How does a protein grip a surface made largely of serines, arginines and amides? Such groups are already comfortable in water, so a binder has to repay them for the water it displaces. That is the problem at our site on the bacterial UPF0235 protein J7497_12175.

Here is the target: MAHENIRGNILNVRVTPRASSNRIQVIEQPDGTQLIRVYVTVPPEDGKANDAVIKLLAKELDIAQSSLTILSGHTSRNKKIRML

And here is our starting minibinder, 93 residues long: MEELRRALERIVDEALRRARSGIELTDLLNDSMEEFHRRYIFPGGPPSEREQRETARFFREMDRILREYARDRERLRRELVRLFFEHSRRYLQ

Here is the predicted structure of the unmutated complex.
Amino acid sequence: MAHENIRGNILNVRVTPRASSNRIQVIEQPDGTQLIRVYVTVPPEDGKANDAVIKLLAKELDIAQSSLTILSGHTSRNKKIRML
Amino acid sequence: MEELRRALERIVDEALRRARSGIELTDLLNDSMEEFHRRYIFPGGPPSEREQRETARFFREMDRILREYARDRERLRRELVRLFFEHSRRYLQ
Repeated sequence: MAHENIRGNILNVRVTPRASSNRIQVIEQPDGTQLIRVYVTVPPEDGKANDAVIKLLAKELDIAQSSLTILSGHTSRNKKIRML
Repeated sequence: MEELRRALERIVDEALRRARSGIELTDLLNDSMEEFHRRYIFPGGPPSEREQRETARFFREMDRILREYARDRERLRRELVRLFFEHSRRYLQ
């Protein structure tokens, strides 16, 4: 399912590693912002989860992986990711 | 099997009691069922490709139920418990 309702060029992402499936859930928050929950099956070790997150987001948004840059939260489940 | 059903009923009932909105309910159920999968359904490591597809389908169906029955709390509870039990019992004997 394409997530065409994702807005803005800065994505607020919450990552769940070691998840039971690879998937994305977009949550509309009361303040008008979006939280994007990203579930990846890979373990949380640095690099592996981040790579899986970028790959999954790129696939679901139908954009190149190079269009996504982690701005903050490289070692945190809460990340800010820029979409070019 | 009765213990499984009761455990899943507790998960659903706790989320329904705690959630202040449909958004929070969805978030709580996703968290609770990810923990349930990690602890009880796939405790030995990463699921197979088939198990991942089945689990992804489970979460899609959960989301559909949450949307479809958002205004019928009794029906919502019943459908969530049914889904959780039918999915989980395939892995827990």

Every structure and outcome we discuss comes from comparing computed predictions, with nothing measured. Each variant is made from the best design so far, which I call the template, and judged against it. The changes are always in the binder.

## Gln52 to Asn

We begin in helix 3 with Gln52 to Asn, and the predicted call is: better. The starting design has no reliable placement on the target. Now Asn52 rests against target Ser21 and hydrogen-bonds to the backbone of target Asn22. The shorter amide may fit this loop more easily. This becomes our template.

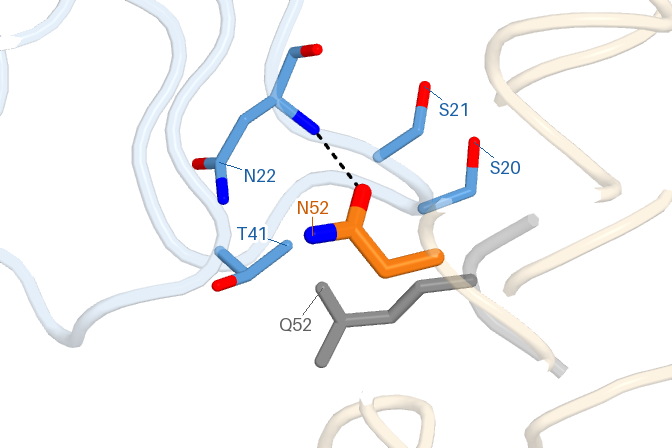
Gln52 to Asn, with the old side chain in gray, the new in orange, and target Ser20, Ser21, Asn22 and Thr41 in blue. The close-ups each come from a single predicted structure, whose polar contacts are dashed; the text counts only contacts that most of the models share.

## Phe59 to Leu

Owing to the change of Phe59 to Leu, the modelled complex weakens sharply. The phenylalanine, on helix 3, lies against target Arg23; with leucine, the binder cannot be placed with confidence. A flat aromatic ring is a good partner for arginine, and leucine may be unable to imitate it. We keep Phe59.

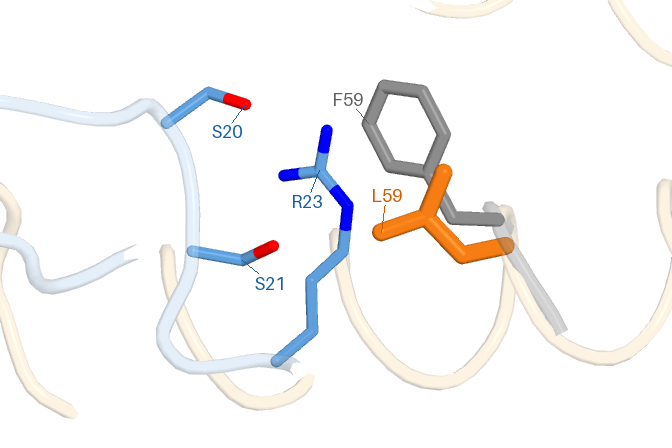
Phe59 to Leu, overlaid on the template's pose near target Ser20, Ser21 and Arg23.

## Asn52 to Ser

For Asn52 to Ser, predicted affinity shows a large improvement over the template. Serine gives up the packing against target Ser21 but retains the bond to the backbone of target Asn22, while binder Pro47 gains contact with target Ser20. Perhaps the smaller side chain lets the two loops settle together. Ser52 goes forward.

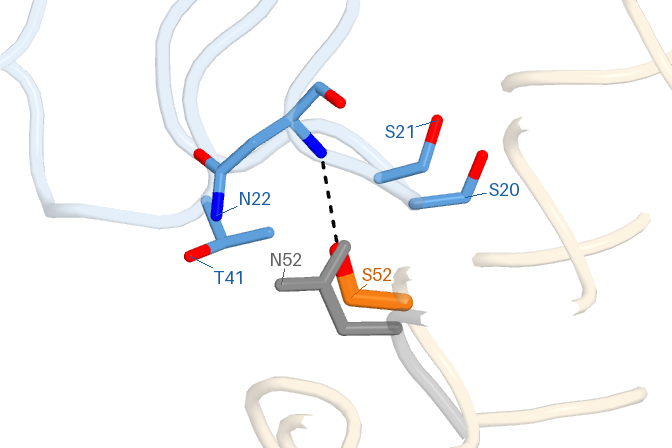
Asn52 to Ser, beside target Ser20, Ser21, Asn22 and Thr41.

## Asp63 to Ile

We try Asp63 to Ile, and binding rises, according to the model. On helix 3, a hydrogen bond to target Gln25 gives way to packing against the same residue, which may spare the cost of dehydrating a charge. Helix 2 adjusts too: binder Ile23 meets target Ile27, binder Asn30 trades a hydrogen bond with target Arg23 for one with target Tyr39, and binder Asp31 loses its salt bridge to target Arg37. We adopt Ile63.

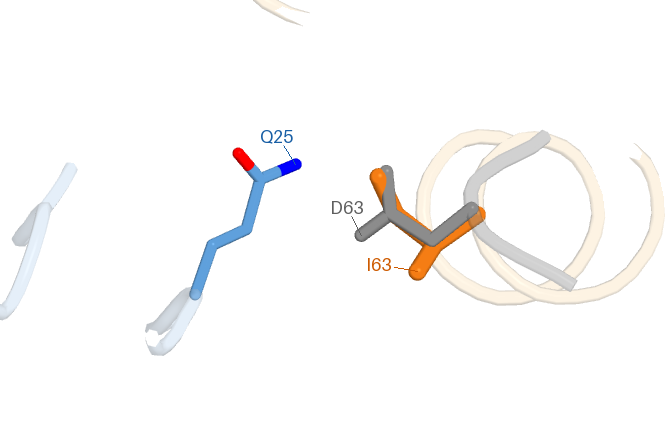
Asp63 to Ile, next to target Gln25.

## Phe59 to Leu with Ser52 and Ile63

Now take the updated binder carrying Phe59 to Leu, which is predicted to bind far less well than the template. Once more the ring against target Arg23 is gone, and no dependable pose emerges. The gains at positions 52 and 63 apparently cannot cover for it.

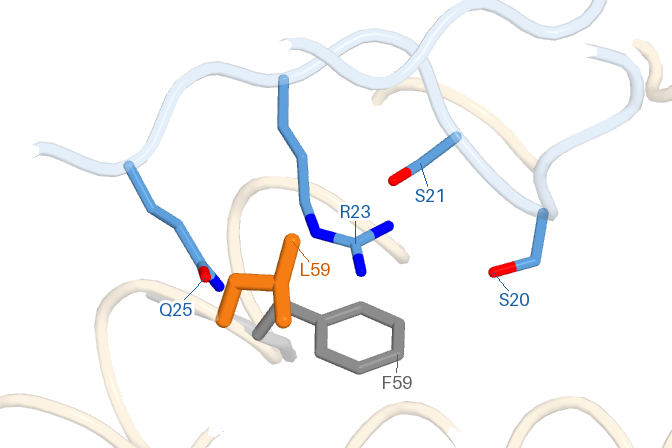
Phe59 to Leu, superimposed on the template's pose by target Ser20, Ser21, Arg23 and Gln25.

## Glu34 to Phe

For Glu34 to Phe, in helix 2, the computed call is: far worse. Glutamate touches target Ala19 and Tyr39, hydrogen-bonds to both backbone and side chain of target Ser20, and forms a salt bridge with target Arg23. Phenylalanine can supply neither those bonds nor the charge, which probably explains why the variant finds no convincing placement. We set it aside.

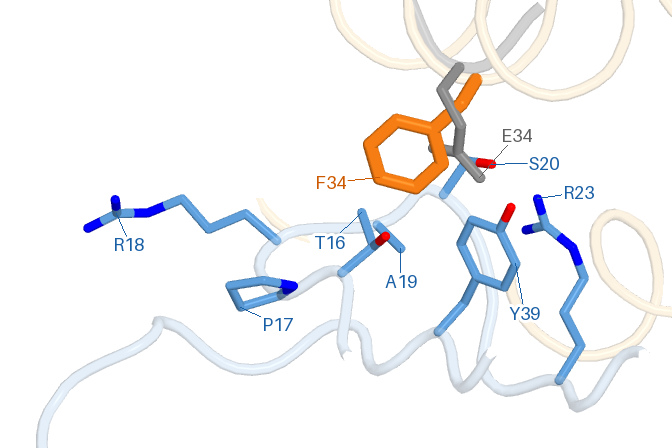
Glu34 to Phe, laid onto the template's pose among target residues including Ala19, Ser20, Arg23 and Tyr39.

## Ala56 to Val

With Ala56 changed to Val, the predicted complex becomes much weaker. Either residue, on helix 3, only grazes target Ser21, Asn22 and Arg23. The losses appear nearby: binder Pro47 leaves target Ser20, and binder Ser52 loses its bond to target Asn22. I would infer that the branched side chain hinders a close approach. Alanine stays.

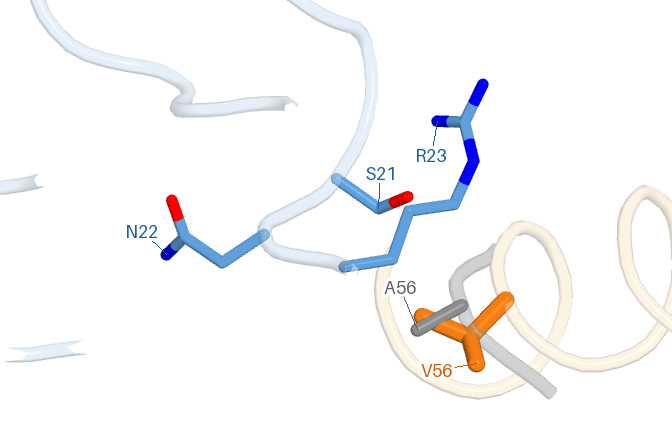
Ala56 to Val, facing target Ser21, Asn22 and Arg23.

## Ile63 to Val

For Ile63 to Val, expected affinity shows no real departure from the template. Isoleucine packs against target Gln25, whereas valine merely brushes it. So the earlier gain here may owe more to replacing aspartate than to that particular packing. The template retains Ile63.

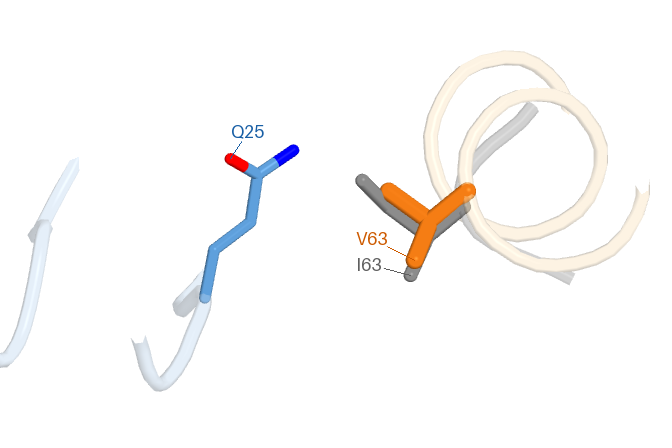
Ile63 to Val, alongside target Gln25.

## Pro46 to Tyr

We try Pro46 to Tyr, and modelled binding drops. In this binder loop, both residues make only glancing contact with target Thr41, so the contacts do not explain the result. Proline's stiffness may help shape the loop, and we keep it.

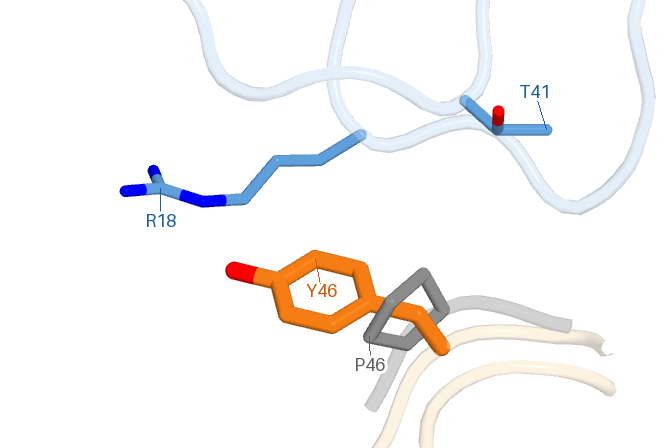
Pro46 to Tyr, near target Arg18 and Thr41.

## Glu34 to Asp

Next comes the binder carrying Glu34 to Asp, which outperforms the template in predicted binding. Aspartate no longer packs against target Tyr39, but preserves the contact with target Ala19, the hydrogen bonds to Ser20 and the salt bridge to Arg23.

Around it, binder Asn30 regains its bond to target Arg23 and leans on target Tyr39, and binder Arg38 bonds to the backbone of target Arg18. Binder Ile23 and Phe42 let go of target Pro30 and Ser20, respectively. The shorter acid seems to do the same job while letting its neighbours engage. Asp34 joins the template.

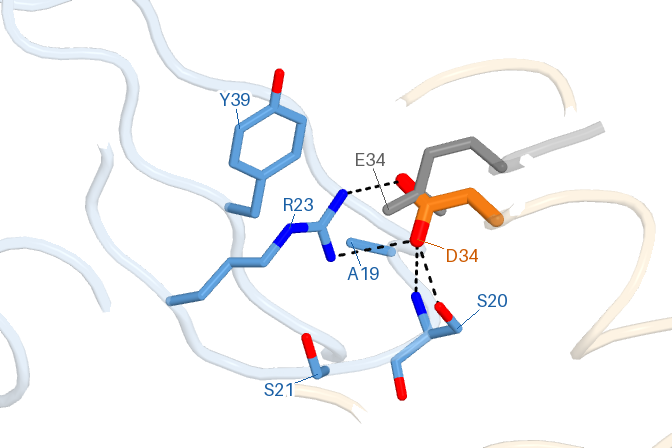
Glu34 to Asp, with target Ala19, Ser20, Ser21, Arg23 and Tyr39.

## Phe59 to Ile

On Phe59 to Ile, the predicted call is: much worse. Isoleucine still lies against target Arg23, so contact alone seems insufficient. Binder Thr26 picks up target Gln25, but binder Ile63 loses it, and binder Arg67 loses its hydrogen bond to the backbone of target Val26. The ring may help seat the rest of helix 3, and it stays.

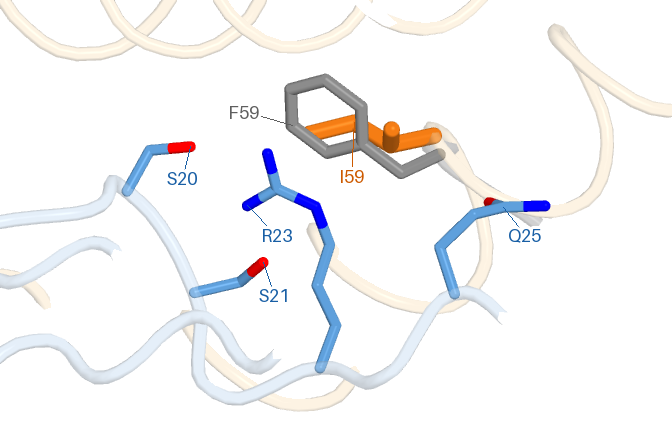
Phe59 to Ile, beside target Ser20, Ser21, Arg23 and Gln25.

## Thr55 to Gln

Changing Thr55 to Gln greatly weakens the computed complex. Threonine, on helix 3, sits against target Ser20 and Ser21, while glutamine holds only Ser20. Binder His37 gains a hydrogen bond to target Ser20, yet that does not rescue the variant. A compact residue may suit this spot better, and we retain Thr55.

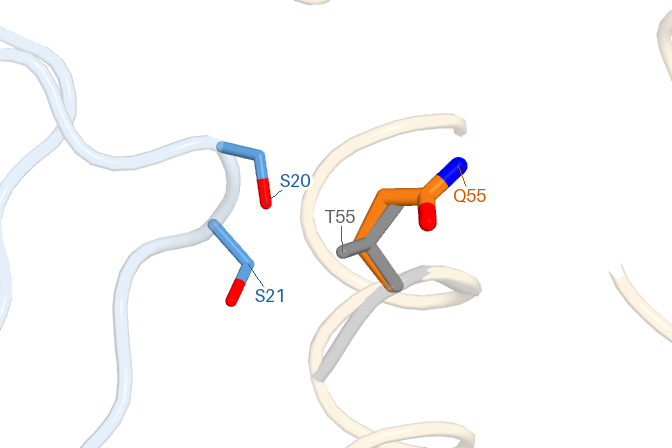
Thr55 to Gln, by target Ser20 and Ser21.

## Phe59 to Leu with Asp34

For Phe59 to Leu, now alongside Asp34, predicted affinity declines steeply from the template. Without the ring on target Arg23, the pose is again uncertain. An acid available to that arginine appears to be no substitute for the aromatic partner, so the template stands.

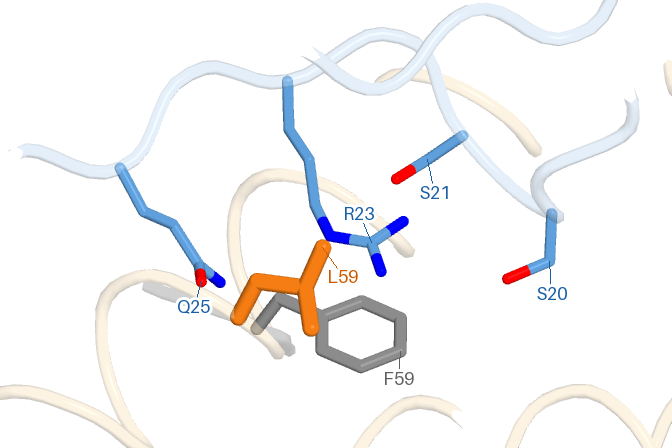
Phe59 to Leu, overlaid on the Asp34 template's pose with target Ser20, Ser21, Arg23 and Gln25.

## Asn30 to His

We try Asn30 to His, and binding falls a long way in the model. From helix 2, asparagine hydrogen-bonds to target Arg23, Gln25 and Tyr39. Histidine packs against Arg23 and Tyr39 but bonds only to the arginine, and binder Arg67 loses its bond to target Val26. The ring presumably cannot reproduce the small amide's geometry. We keep Asn30.

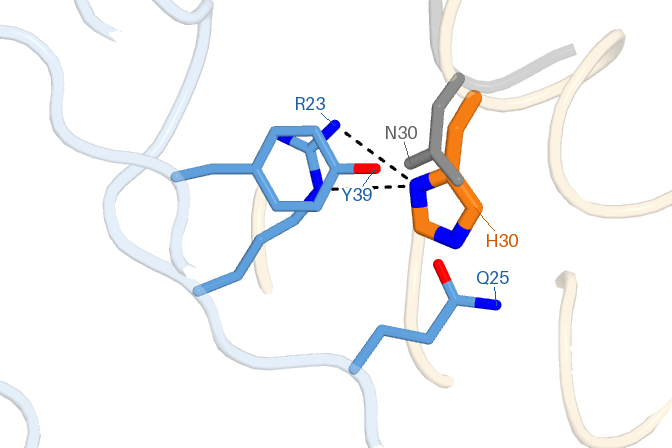
Asn30 to His, among target Arg23, Gln25 and Tyr39.

## Asn30 to Glu

Consider the binder carrying Asn30 to Glu, which falls far short of the template in predicted binding. A salt bridge to target Arg23 replaces asparagine's whole network. Binder Ile23 also parts from target Ile27, and binder Arg38 and Arg67 lose their bonds to the target backbone. A matching charge seems poor compensation, and asparagine remains.

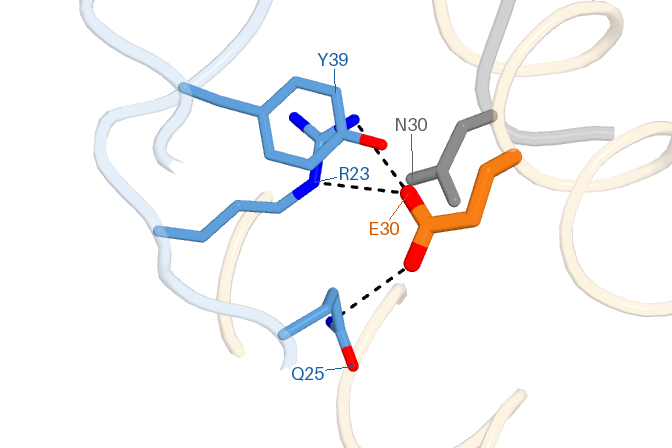
Asn30 to Glu, facing target Arg23, Gln25 and Tyr39.

## Phe59 to Glu

For Phe59 to Glu, the model's call is: far worse. Glutamate could in principle pair with target Arg23, where the ring rested, but no trustworthy pose results. This again suggests a preference for an aromatic face, and we leave Phe59 in place.

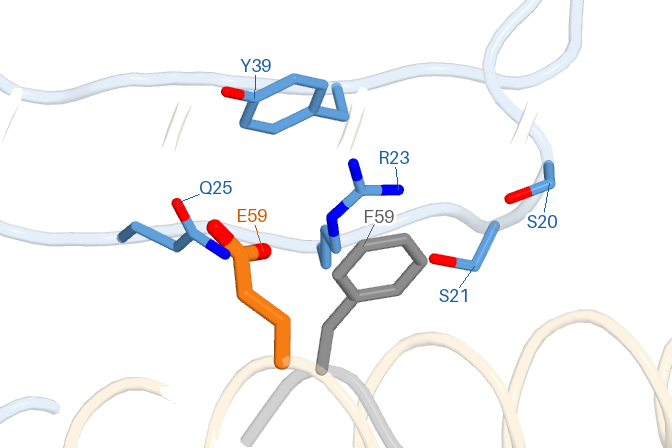
Phe59 to Glu, superimposed on the template's pose near target residues including Arg23, Gln25 and Tyr39.

## Thr55 to Leu

Owing to the change of Thr55 to Leu, the predicted complex weakens severely. Leucine holds target Ser21 but loses Ser20, the reverse of glutamine. Binder Pro47 leaves target Thr41, and binder Ser52 loses its bond to target Asn22. Polar and nonpolar replacements both fare poorly, which points toward size or shape. Threonine stays.

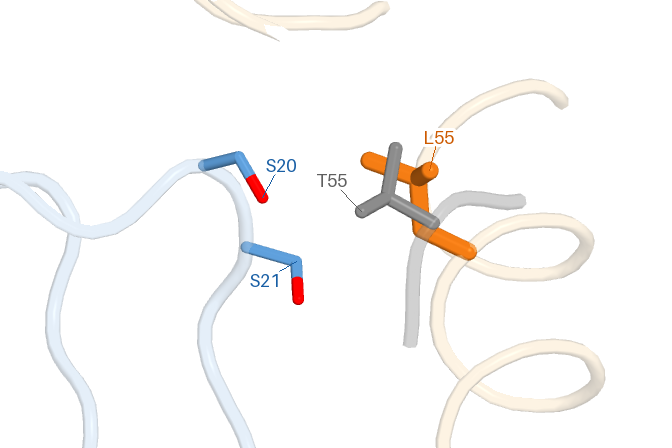
Thr55 to Leu, next to target Ser20 and Ser21.

## What this target wants

The best design combines Glu34 to Asp, Gln52 to Ser and Asp63 to Ile. It is predicted to bind far better than the start, with a confidently modelled interface.

Its sequence is: MEELRRALERIVDEALRRARSGIELTDLLNDSMDEFHRRYIFPGGPPSERESRETARFFREMIRILREYARDRERLRRELVRLFFEHSRRYLQ

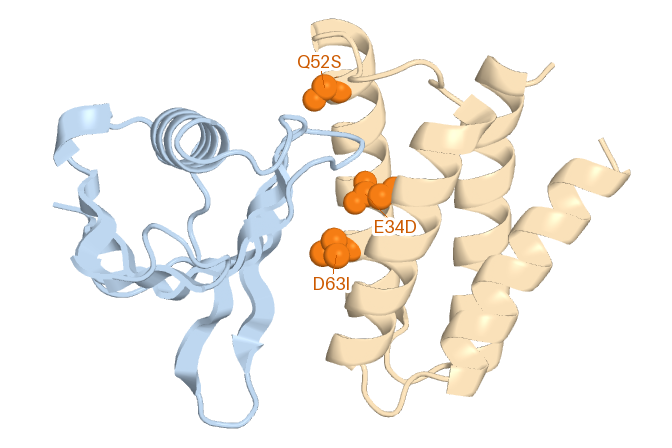
The whole final complex, with the target pale blue, the binder pale orange, and side chains that differ from the start as orange spheres.

The predictions favor surrounding target Arg23 with complementary binder groups: a short acid at 34, an aromatic ring at 59, and a small amide at 30 that also reaches target Gln25 and Tyr39. Against the target loop from Ser20 to Asn22, they favor compact binder residues, namely Ser52, Thr55 and Ala56. Beside target Gln25, they prefer a nonpolar residue at binder position 63, with isoleucine and valine about equal.

Binder Arg38 and Arg67 add bonds to the target backbone, binder Asp27 pairs with target Arg37, and binder Ile23, His37 and Pro47 add packing, though none of these is varied here.

The predictions argue against larger side chains at 55 and 56, replacing Phe59 or Pro46, and trading the hydrogen-bond networks at 30 and 34 for bulk or a lone salt bridge.